Editing a minibinder against YybR

The target is the putative HTH-type transcriptional regulator YybR, from Actinomycetes.

Target sequence, possibly a single domain: MLVLAALTESDYRFNALRRRVDGVSERMLAQTLQTLERDGLIVRTVLETIPPKVEYSLTPLGREVGSRLTDLIELIEGSMPAVLEARAEHDAR

Starting binder sequence: SEEERVRRHAEGALEFFEELREEAGLSPARAASIVAAVMAELVGSPRLLRRIARELRREDPEFGREFERGIRELLRDDDDDDDD

Here is the predicted structure of the unmutated complex.
């Protein structure tokens, strides 16, 4: 699961996000978030200062980039039938 | 094959880069930085990422160089454990 994909679902605090994306080190996740924030895709919001509570959320640009991730995956995979079949099963529920 | 996977990932990265520039209006450097972050997470293998970067430098030298810079920044901090 990609960080941008997870943030499309919901806002997350750091440890919740780490659990959602699974298999990512704390350091790798921190570096990814720093890059995405620097590039304007996410916002780091301080919800409380005592105790400190911080939440990550998408900017409008981050949502636009995130919405295009499915197209990137489809191009790399080169397998439209598998993607279409999965979408059809989801819609039929 | 690994060679085919590297080529597909390079093509995908280039298409994504161009889409971000055209649709989101991002500068080349900013778009390349975003693509590097996404690809690093998608691929998860520093070796494959370096091969993808080399392929990109052949196809689009300017984007390939910016992509490689972004990959080095991300992997350098994470690869310290690999070098140890």
């Amino acid at each position: 699961m990609l960080v941008l994909a997870a943030l499309t679902e919901s806002d997350y605090r750091f440890n919740a996000l780490r659990r959602r994306v699974d298999g990512v080190s704390e350091r790798m996740l921190a570096q990814t978030l720093q890059t995405l924030e620097r590039d304007g895709l996410i916002v780091r919001t301080v919800l409380e200062t005592i105790p400190p509570k911080v939440e990550y959320s998408l900017t409008p640009l981050g949502r636009e980039v995130g919405s295009r991730l499915t197209d990137l995956i489809e191009l790399i995979e080169g397998s439209m039938p598998a993607v279409l079949e999965a979408r059809a099963e989801h819609d039929a529920r | 094959s690994e060679e085919e996977r590297v080529r597909r990932h390079a093509e995908g990265a280039l298409e994504f880069f161009e889409e971000l520039r055209e649709e989101a209006g991002l500068s080349p450097a900013r778009a390349a930085s975003i693509v590097a972050a996404v690809m690093a997470e998608l691929v998860g293998s520093p070796r494959l990422l370096r091969r993808i970067a080399r392929e990109l430098r052949r196809e689009d030298p300017e984007f390939g160089r910016e992509f490689e810079r972004g990959i080095r920044e991300l992997l350098r901090d994470d690869d310290d454990d690999d070098d140890d």

Every structure and every effect on binding described here is a computational prediction, not a measurement.

Step 1. Are the binder edits A37F, E41L and E73Q, made together, harmful or helpful?

Result: Very harmful, by prediction. In the starting design, binder E41 lies against target L2 and V3 and hydrogen bonds to the V3 backbone, while binder E73 forms a salt bridge with target R38. Leucine cannot make that hydrogen bond, nor glutamine that salt bridge, but the variant cannot be placed reliably, so the cause is uncertain. The starting design remains the incumbent, the best so far and the basis for further edits.

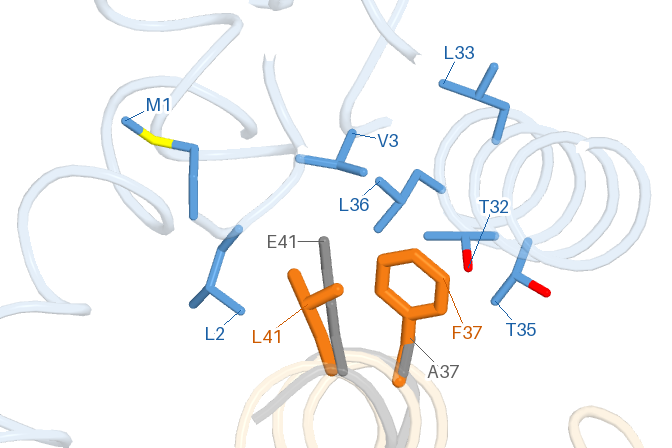
E41L and A37F overlaid on the earlier pose near target L2, V3, T35 and L36, with old side chains gray, new ones orange and target residues blue. These views use one predicted model apiece and draw its polar contacts as dashes; the text goes by what most predictions agree on, which may be fewer bonds.

Step 2. I need a binder at least as good as the incumbent. Does the variant with F16Q, L20A and D77T clear that bar?

Result: No, it is predicted to fall far short. In the binder's first helix, F16 rests on target R68, L69 and L72, and L20 on target V65. The variant has no dependable modelled position. Losing two large hydrophobic side chains is a plausible cause, though their effects cannot be separated from that of D77T.

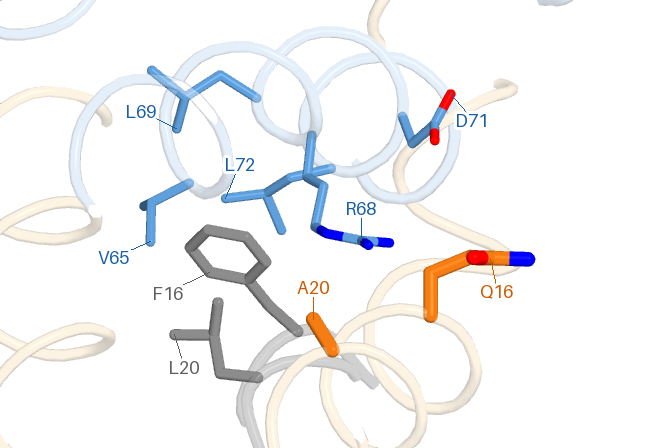
F16Q and L20A overlaid on the earlier pose, beside target V65, R68, L69 and L72.

Step 3. Is binding to the target preserved in the A24L variant?

Result: Preserved and greatly improved, in the prediction. Binder A24, in the first helix, only grazes target L61 and E64. Leucine packs against both and reaches target R68, which binder E23 stops leaning on. The longer nonpolar side chain probably fills space that alanine leaves empty. This variant becomes the incumbent.

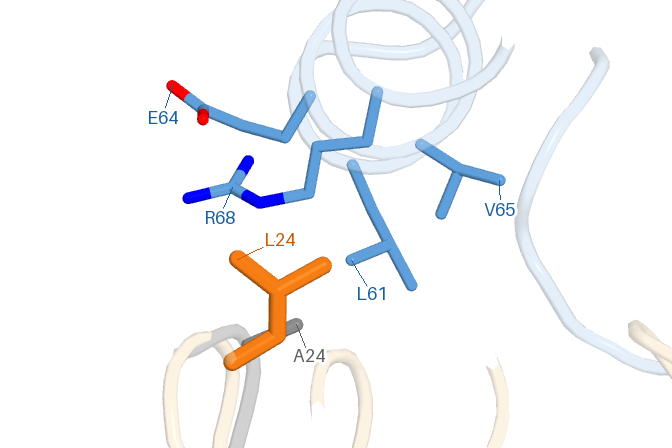
A24L with target L61, E64, V65 and R68.

Step 4. What would you expect L24D to do to the strength of binding, if anything?

Result: Probably weaken it. Aspartate still touches target L61 and gains a salt bridge with target R68, but it brings a negative charge close to target E64. That repulsion and the smaller nonpolar surface seem to outweigh the new ion pair. L24 stays.

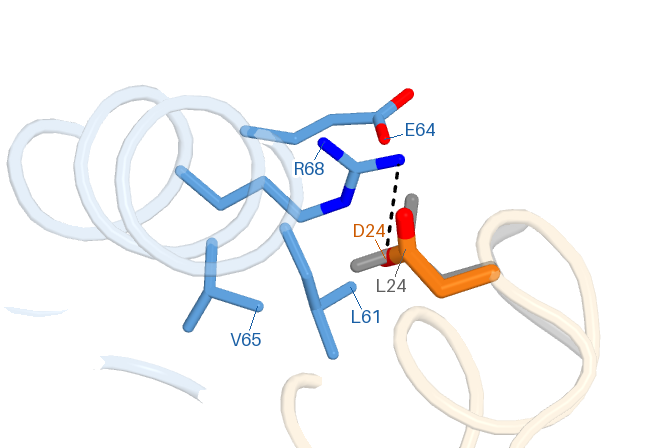
L24D with target L61, E64, V65 and R68.

Step 5. Is the combination of R8F, E15R and L20K deleterious to binding?

Result: Yes, it is predicted to be severely deleterious. In the incumbent, binder R8 hydrogen bonds to the backbone of target I76, while binder E15 and L20 lie on target L75 and V65, respectively. No trustworthy arrangement emerges for the variant. A charged lysine facing nonpolar V65 could be costly, but no single edit can be blamed.

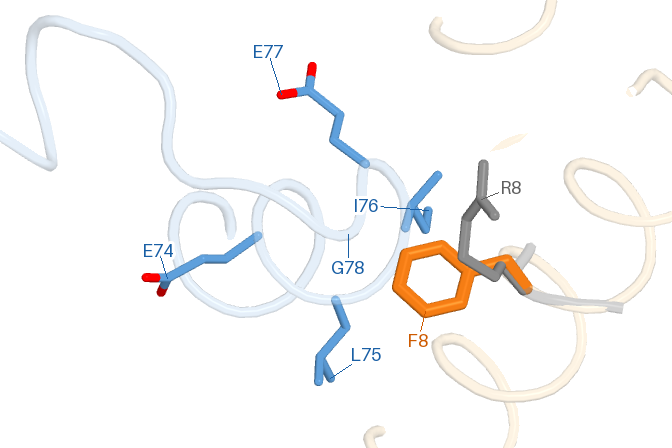
R8F overlaid on the earlier pose, near target L75, I76 and E77.

Step 6. Is D80A harmful or helpful?

Result: Neither, apparently, as predicted binding is about the same. Binder position 80 sits in the acidic tail, and neither aspartate nor alanine makes a lasting contact with the target. The incumbent keeps D80.

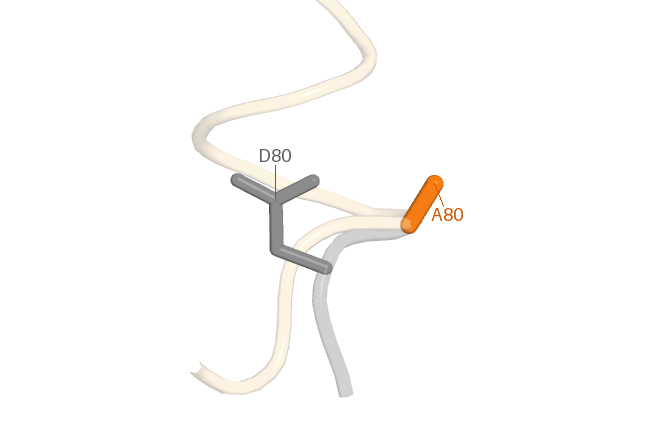
D80A, with the old binder overlaid on the new pose and no target residue near enough to draw.

Step 7. Does the S33A variant meet the requirement of being at least as good as the incumbent?

Result: No, its computed binding falls far below it. S33, in the binder's second helix, hydrogen bonds to target D39. Alanine lacks the hydroxyl and only brushes target T35 and D39, and binder L42 also loses its contact with target L72. So large an effect from so small an edit suggests that the hydrogen bond helps seat the helix.

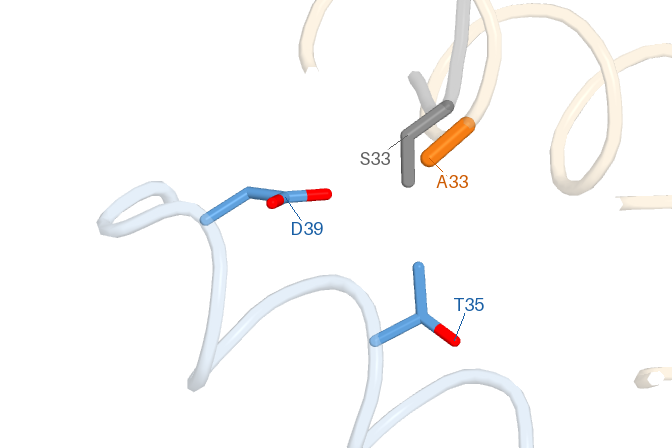
S33A with target T35 and D39.

Step 8. Is binding preserved in the variant carrying E41I, L74M and L75V?

Result: No, predicted binding is sharply reduced. Binder I41 meets target T32, giving up the glutamate's contacts with target L2 and V3, including the backbone hydrogen bond. Binder residue 74 shifts from target Q31 to T32, while binder residue 75 stays on target M28. Elsewhere, binder A37 gains packing, but L24, M39 and L42 lose some. A looser hold on the start of the target chain may contribute to the decline.

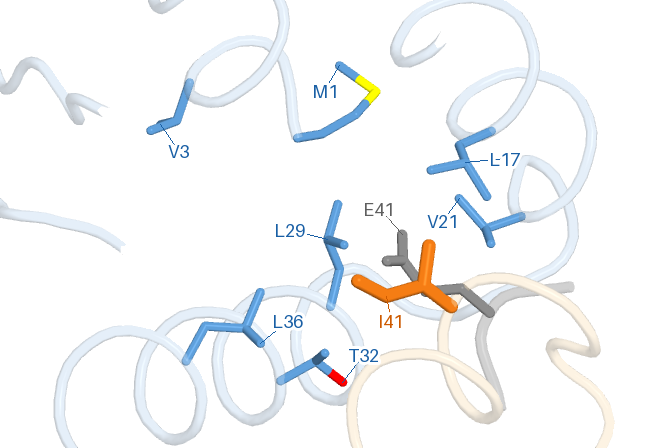
E41I with nearby target residues, including M1, V3, T32 and L36.

Step 9. Kindly tell me what you would expect A37D to do to binding strength.

Result: I would expect it to weaken binding. Binder A37, in the second helix, scarcely reaches target T35 and L36. Aspartate packs against T35 but sits near target D39, another negative charge. Binder I34 gains a contact, while F16, L20 and R30 lose packing, perhaps because the repulsion shifts the binder. A37 is retained.

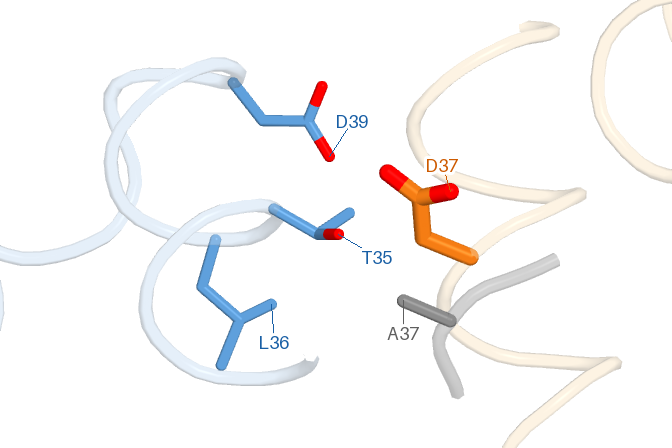
A37D with target T35, L36 and D39.

Step 10. Are E19R, E23L and D77L together deleterious to binding?

Result: Yes, strongly so in the prediction. Binder E19 forms a salt bridge with target R68, although it also lies near the acidic target D71. Arginine loses that bridge and hardly engages D71. Binder L23 now lies on R68 while binder L24 comes off it, and binder L77 finds no stable partner. Disruption around R68 is a likely contributor, though the edits are not tested separately.

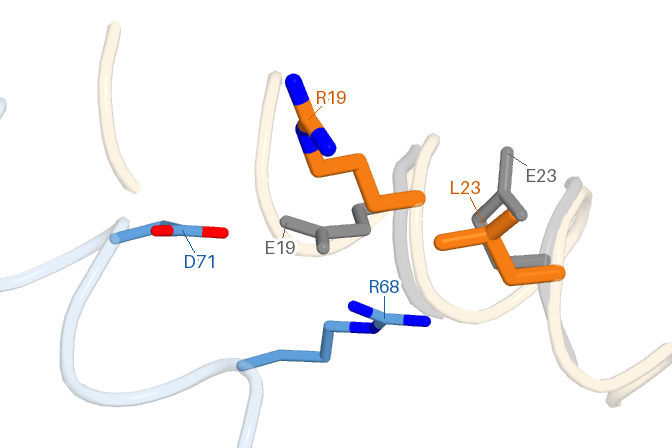
E19R and E23L with target R68 and D71.

Step 11. Does R8P harm binding or help it?

Result: Neither, according to the prediction. Proline gives up binder R8's packing and backbone hydrogen bond with target I76, which suggests that these contacts are dispensable. Proline also tends to disturb helices, and the contacts do not explain why it is tolerated here. The incumbent keeps R8.

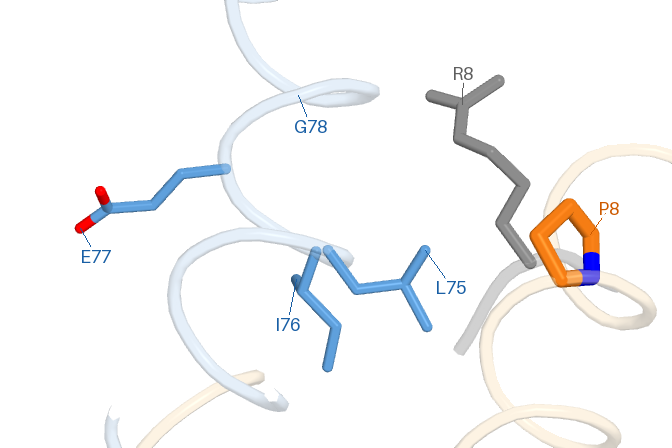
R8P with target L75, I76, E77 and G78.

Step 12. I need at least the incumbent's binding. Does the variant with R8E, L20W and E73N deliver it?

Result: No, it is predicted to miss by a wide margin. The variant's placement is too uncertain for its contacts to be read. Tryptophan may be too bulky where binder L20 meets target V65, and asparagine cannot keep binder E73's salt bridge with target R38, but both explanations are tentative.

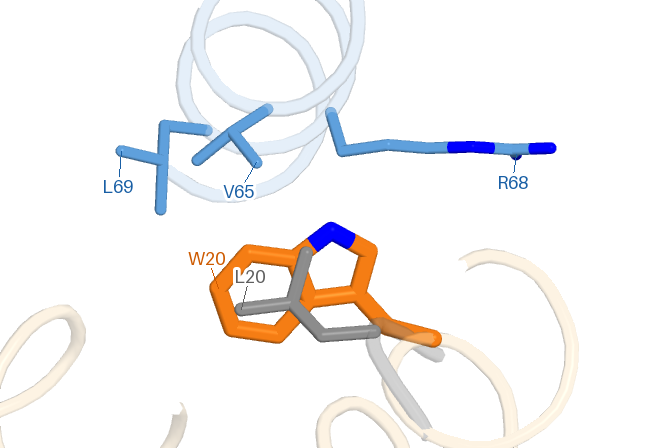
L20W with target V65, R68 and L69.

Step 13. Is binding preserved with H9V, R30Y and E41V?

Result: No, modelled binding is much reduced. Binder V9 still touches target I76. Binder Y30 keeps the hydrogen bond to the target D39 backbone and reaches target L61, which binder L26 leaves. Binder V41 contacts target L2 and T32 but cannot hydrogen bond to the target V3 backbone. That loss echoes step 8 and makes E41V a suspect, without isolating it.

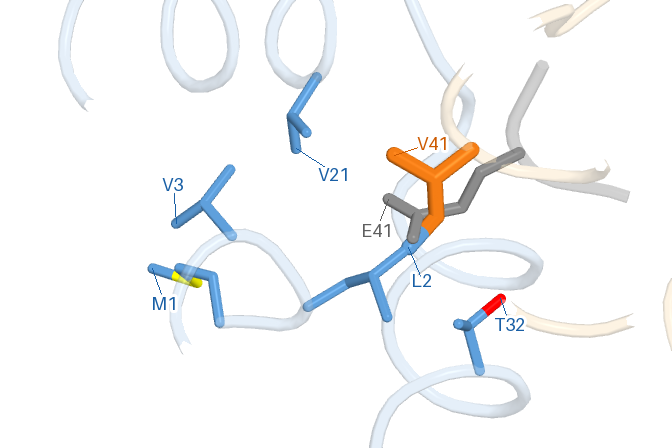
E41V with target M1, L2, V3, V21 and T32.

Step 14. What effect, if any, would you expect S33H to have on binding strength?

Result: A large weakening is expected. Histidine can form hydrogen bonds, yet here it only skims target T35 and D39, and serine's bond to D39 is gone. Binder L24 also leaves target R68, and a new salt bridge from binder D77 to target R27 does not compensate. Taken with S33A, this suggests that the site needs both serine's small size and its hydroxyl.

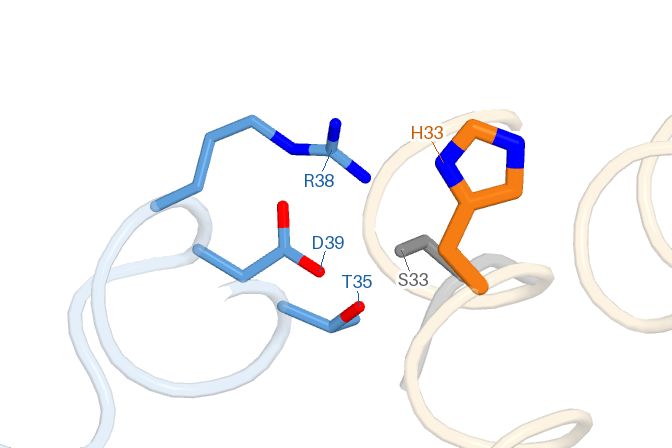
S33H with target T35, R38 and D39.

Step 15. Is the set G12A, E15L and L75F deleterious to binding?

Result: No, it is predicted to be advantageous. In the binder's first helix, G12 has little contact with the target, whereas alanine settles against target L75 and I76. Binder residue 15 still meets target L75, now with a nonpolar side chain. In the binder's fourth helix, F75 lies on target M28, as leucine does in the previous design. Closer hydrophobic packing and alanine's preference for helices may both help, but the credit cannot be divided. All three edits join A24L in the new incumbent.

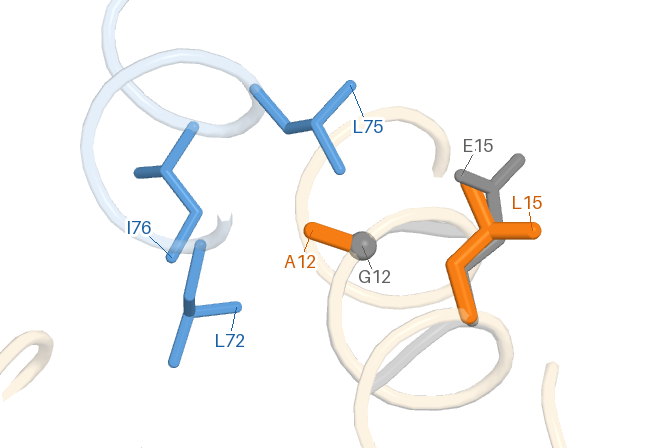
G12A and E15L with target L72, L75 and I76.

Step 16. Is L15R harmful or helpful?

Result: Apparently neither, since computed binding hardly changes. Binder L15 rests on target L75, while arginine makes only glancing contact. This suggests that leucine's packing here is not the main source of the previous gain. The incumbent keeps L15.

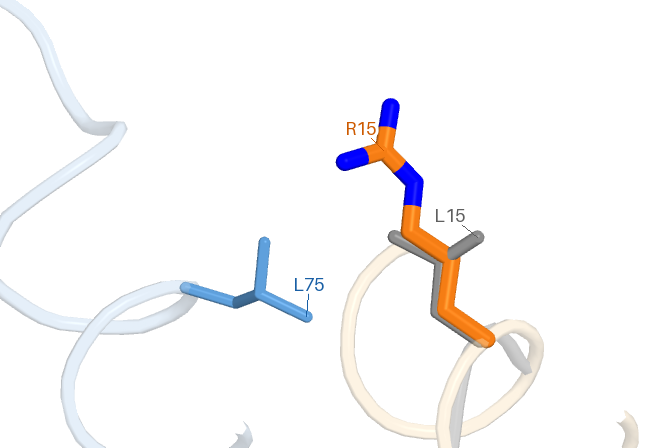
L15R with target L75.

Step 17. With the incumbent as the bar, does the variant carrying R5L, S27G and D77I reach it?

Result: Yes, it roughly matches it in predicted binding. Binder positions 5 and 27 have no persistent target contact before or after. In the tail, binder residue 77 trades packing on target R27 for packing on target Q31, seemingly an even exchange. None of these edits is carried forward.

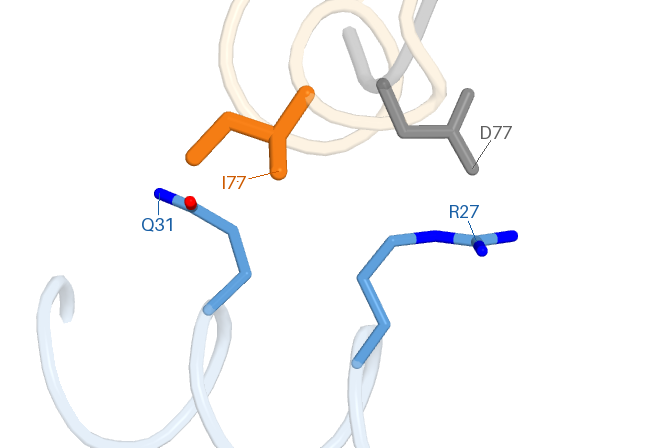
D77I with target R27 and Q31.

Step 18. Is E73G deleterious to binding of the target?

Result: Yes, it is predicted to be deleterious. E73, in the binder's fourth helix, pairs with the positive charge of target R38. Glycine removes that salt bridge, leaves only a faint contact with target Q31 and may also loosen the helix. E73 stays.

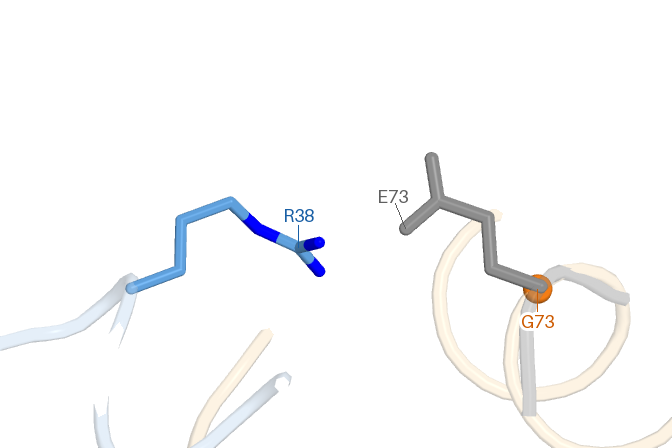
E73G with target R38.

The best design overall is the incumbent from step 15. It carries G12A, E15L, A24L and L75F, has a confidently modelled interface, and is predicted to bind far better than the starting design.

Final binder sequence: SEEERVRRHAEAALLFFEELREELGLSPARAASIVAAVMAELVGSPRLLRRIARELRREDPEFGREFERGIRELFRDDDDDDDD

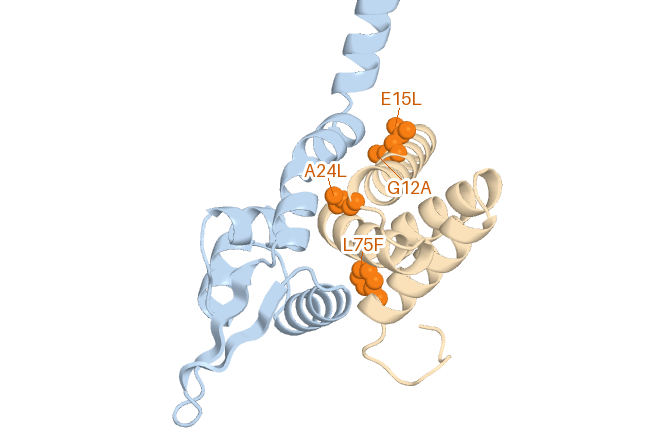
The whole final complex, with the target pale blue, the binder pale orange and the side chains that differ from the start shown as orange spheres.

What does this target want from a binder? The predictions favor a largely nonpolar face along the target helix that runs from L61 to I76. The clearest gain is leucine at binder position 24, which in the final design touches target L61, E64, V65 and R68. Binder F16 and L20 continue that face, supported by V38, M39 and L42 from the second helix, though none of these is tested alone. Binder A12, L15 and F75 are favored as a group, with position 15 also accepting arginine.

The predictions also favor a few well-placed polar side chains on the binder: serine at 33 to hydrogen bond with target D39, and glutamate at 73 to pair with target R38. Glutamates at 41, for the target V3 backbone, and at 19, for target R68, look worth keeping, although that evidence comes only from combined edits. Binder positions 5, 8, 27, 77 and 80 appear more forgiving.

What the predictions disfavor is aspartate at binder position 24 or 37, close to target E64 or D39, and replacements that break the polar links of binder S33 or E73. Every combination that replaces binder L20 or E41 also fares far worse, so both are best left in place.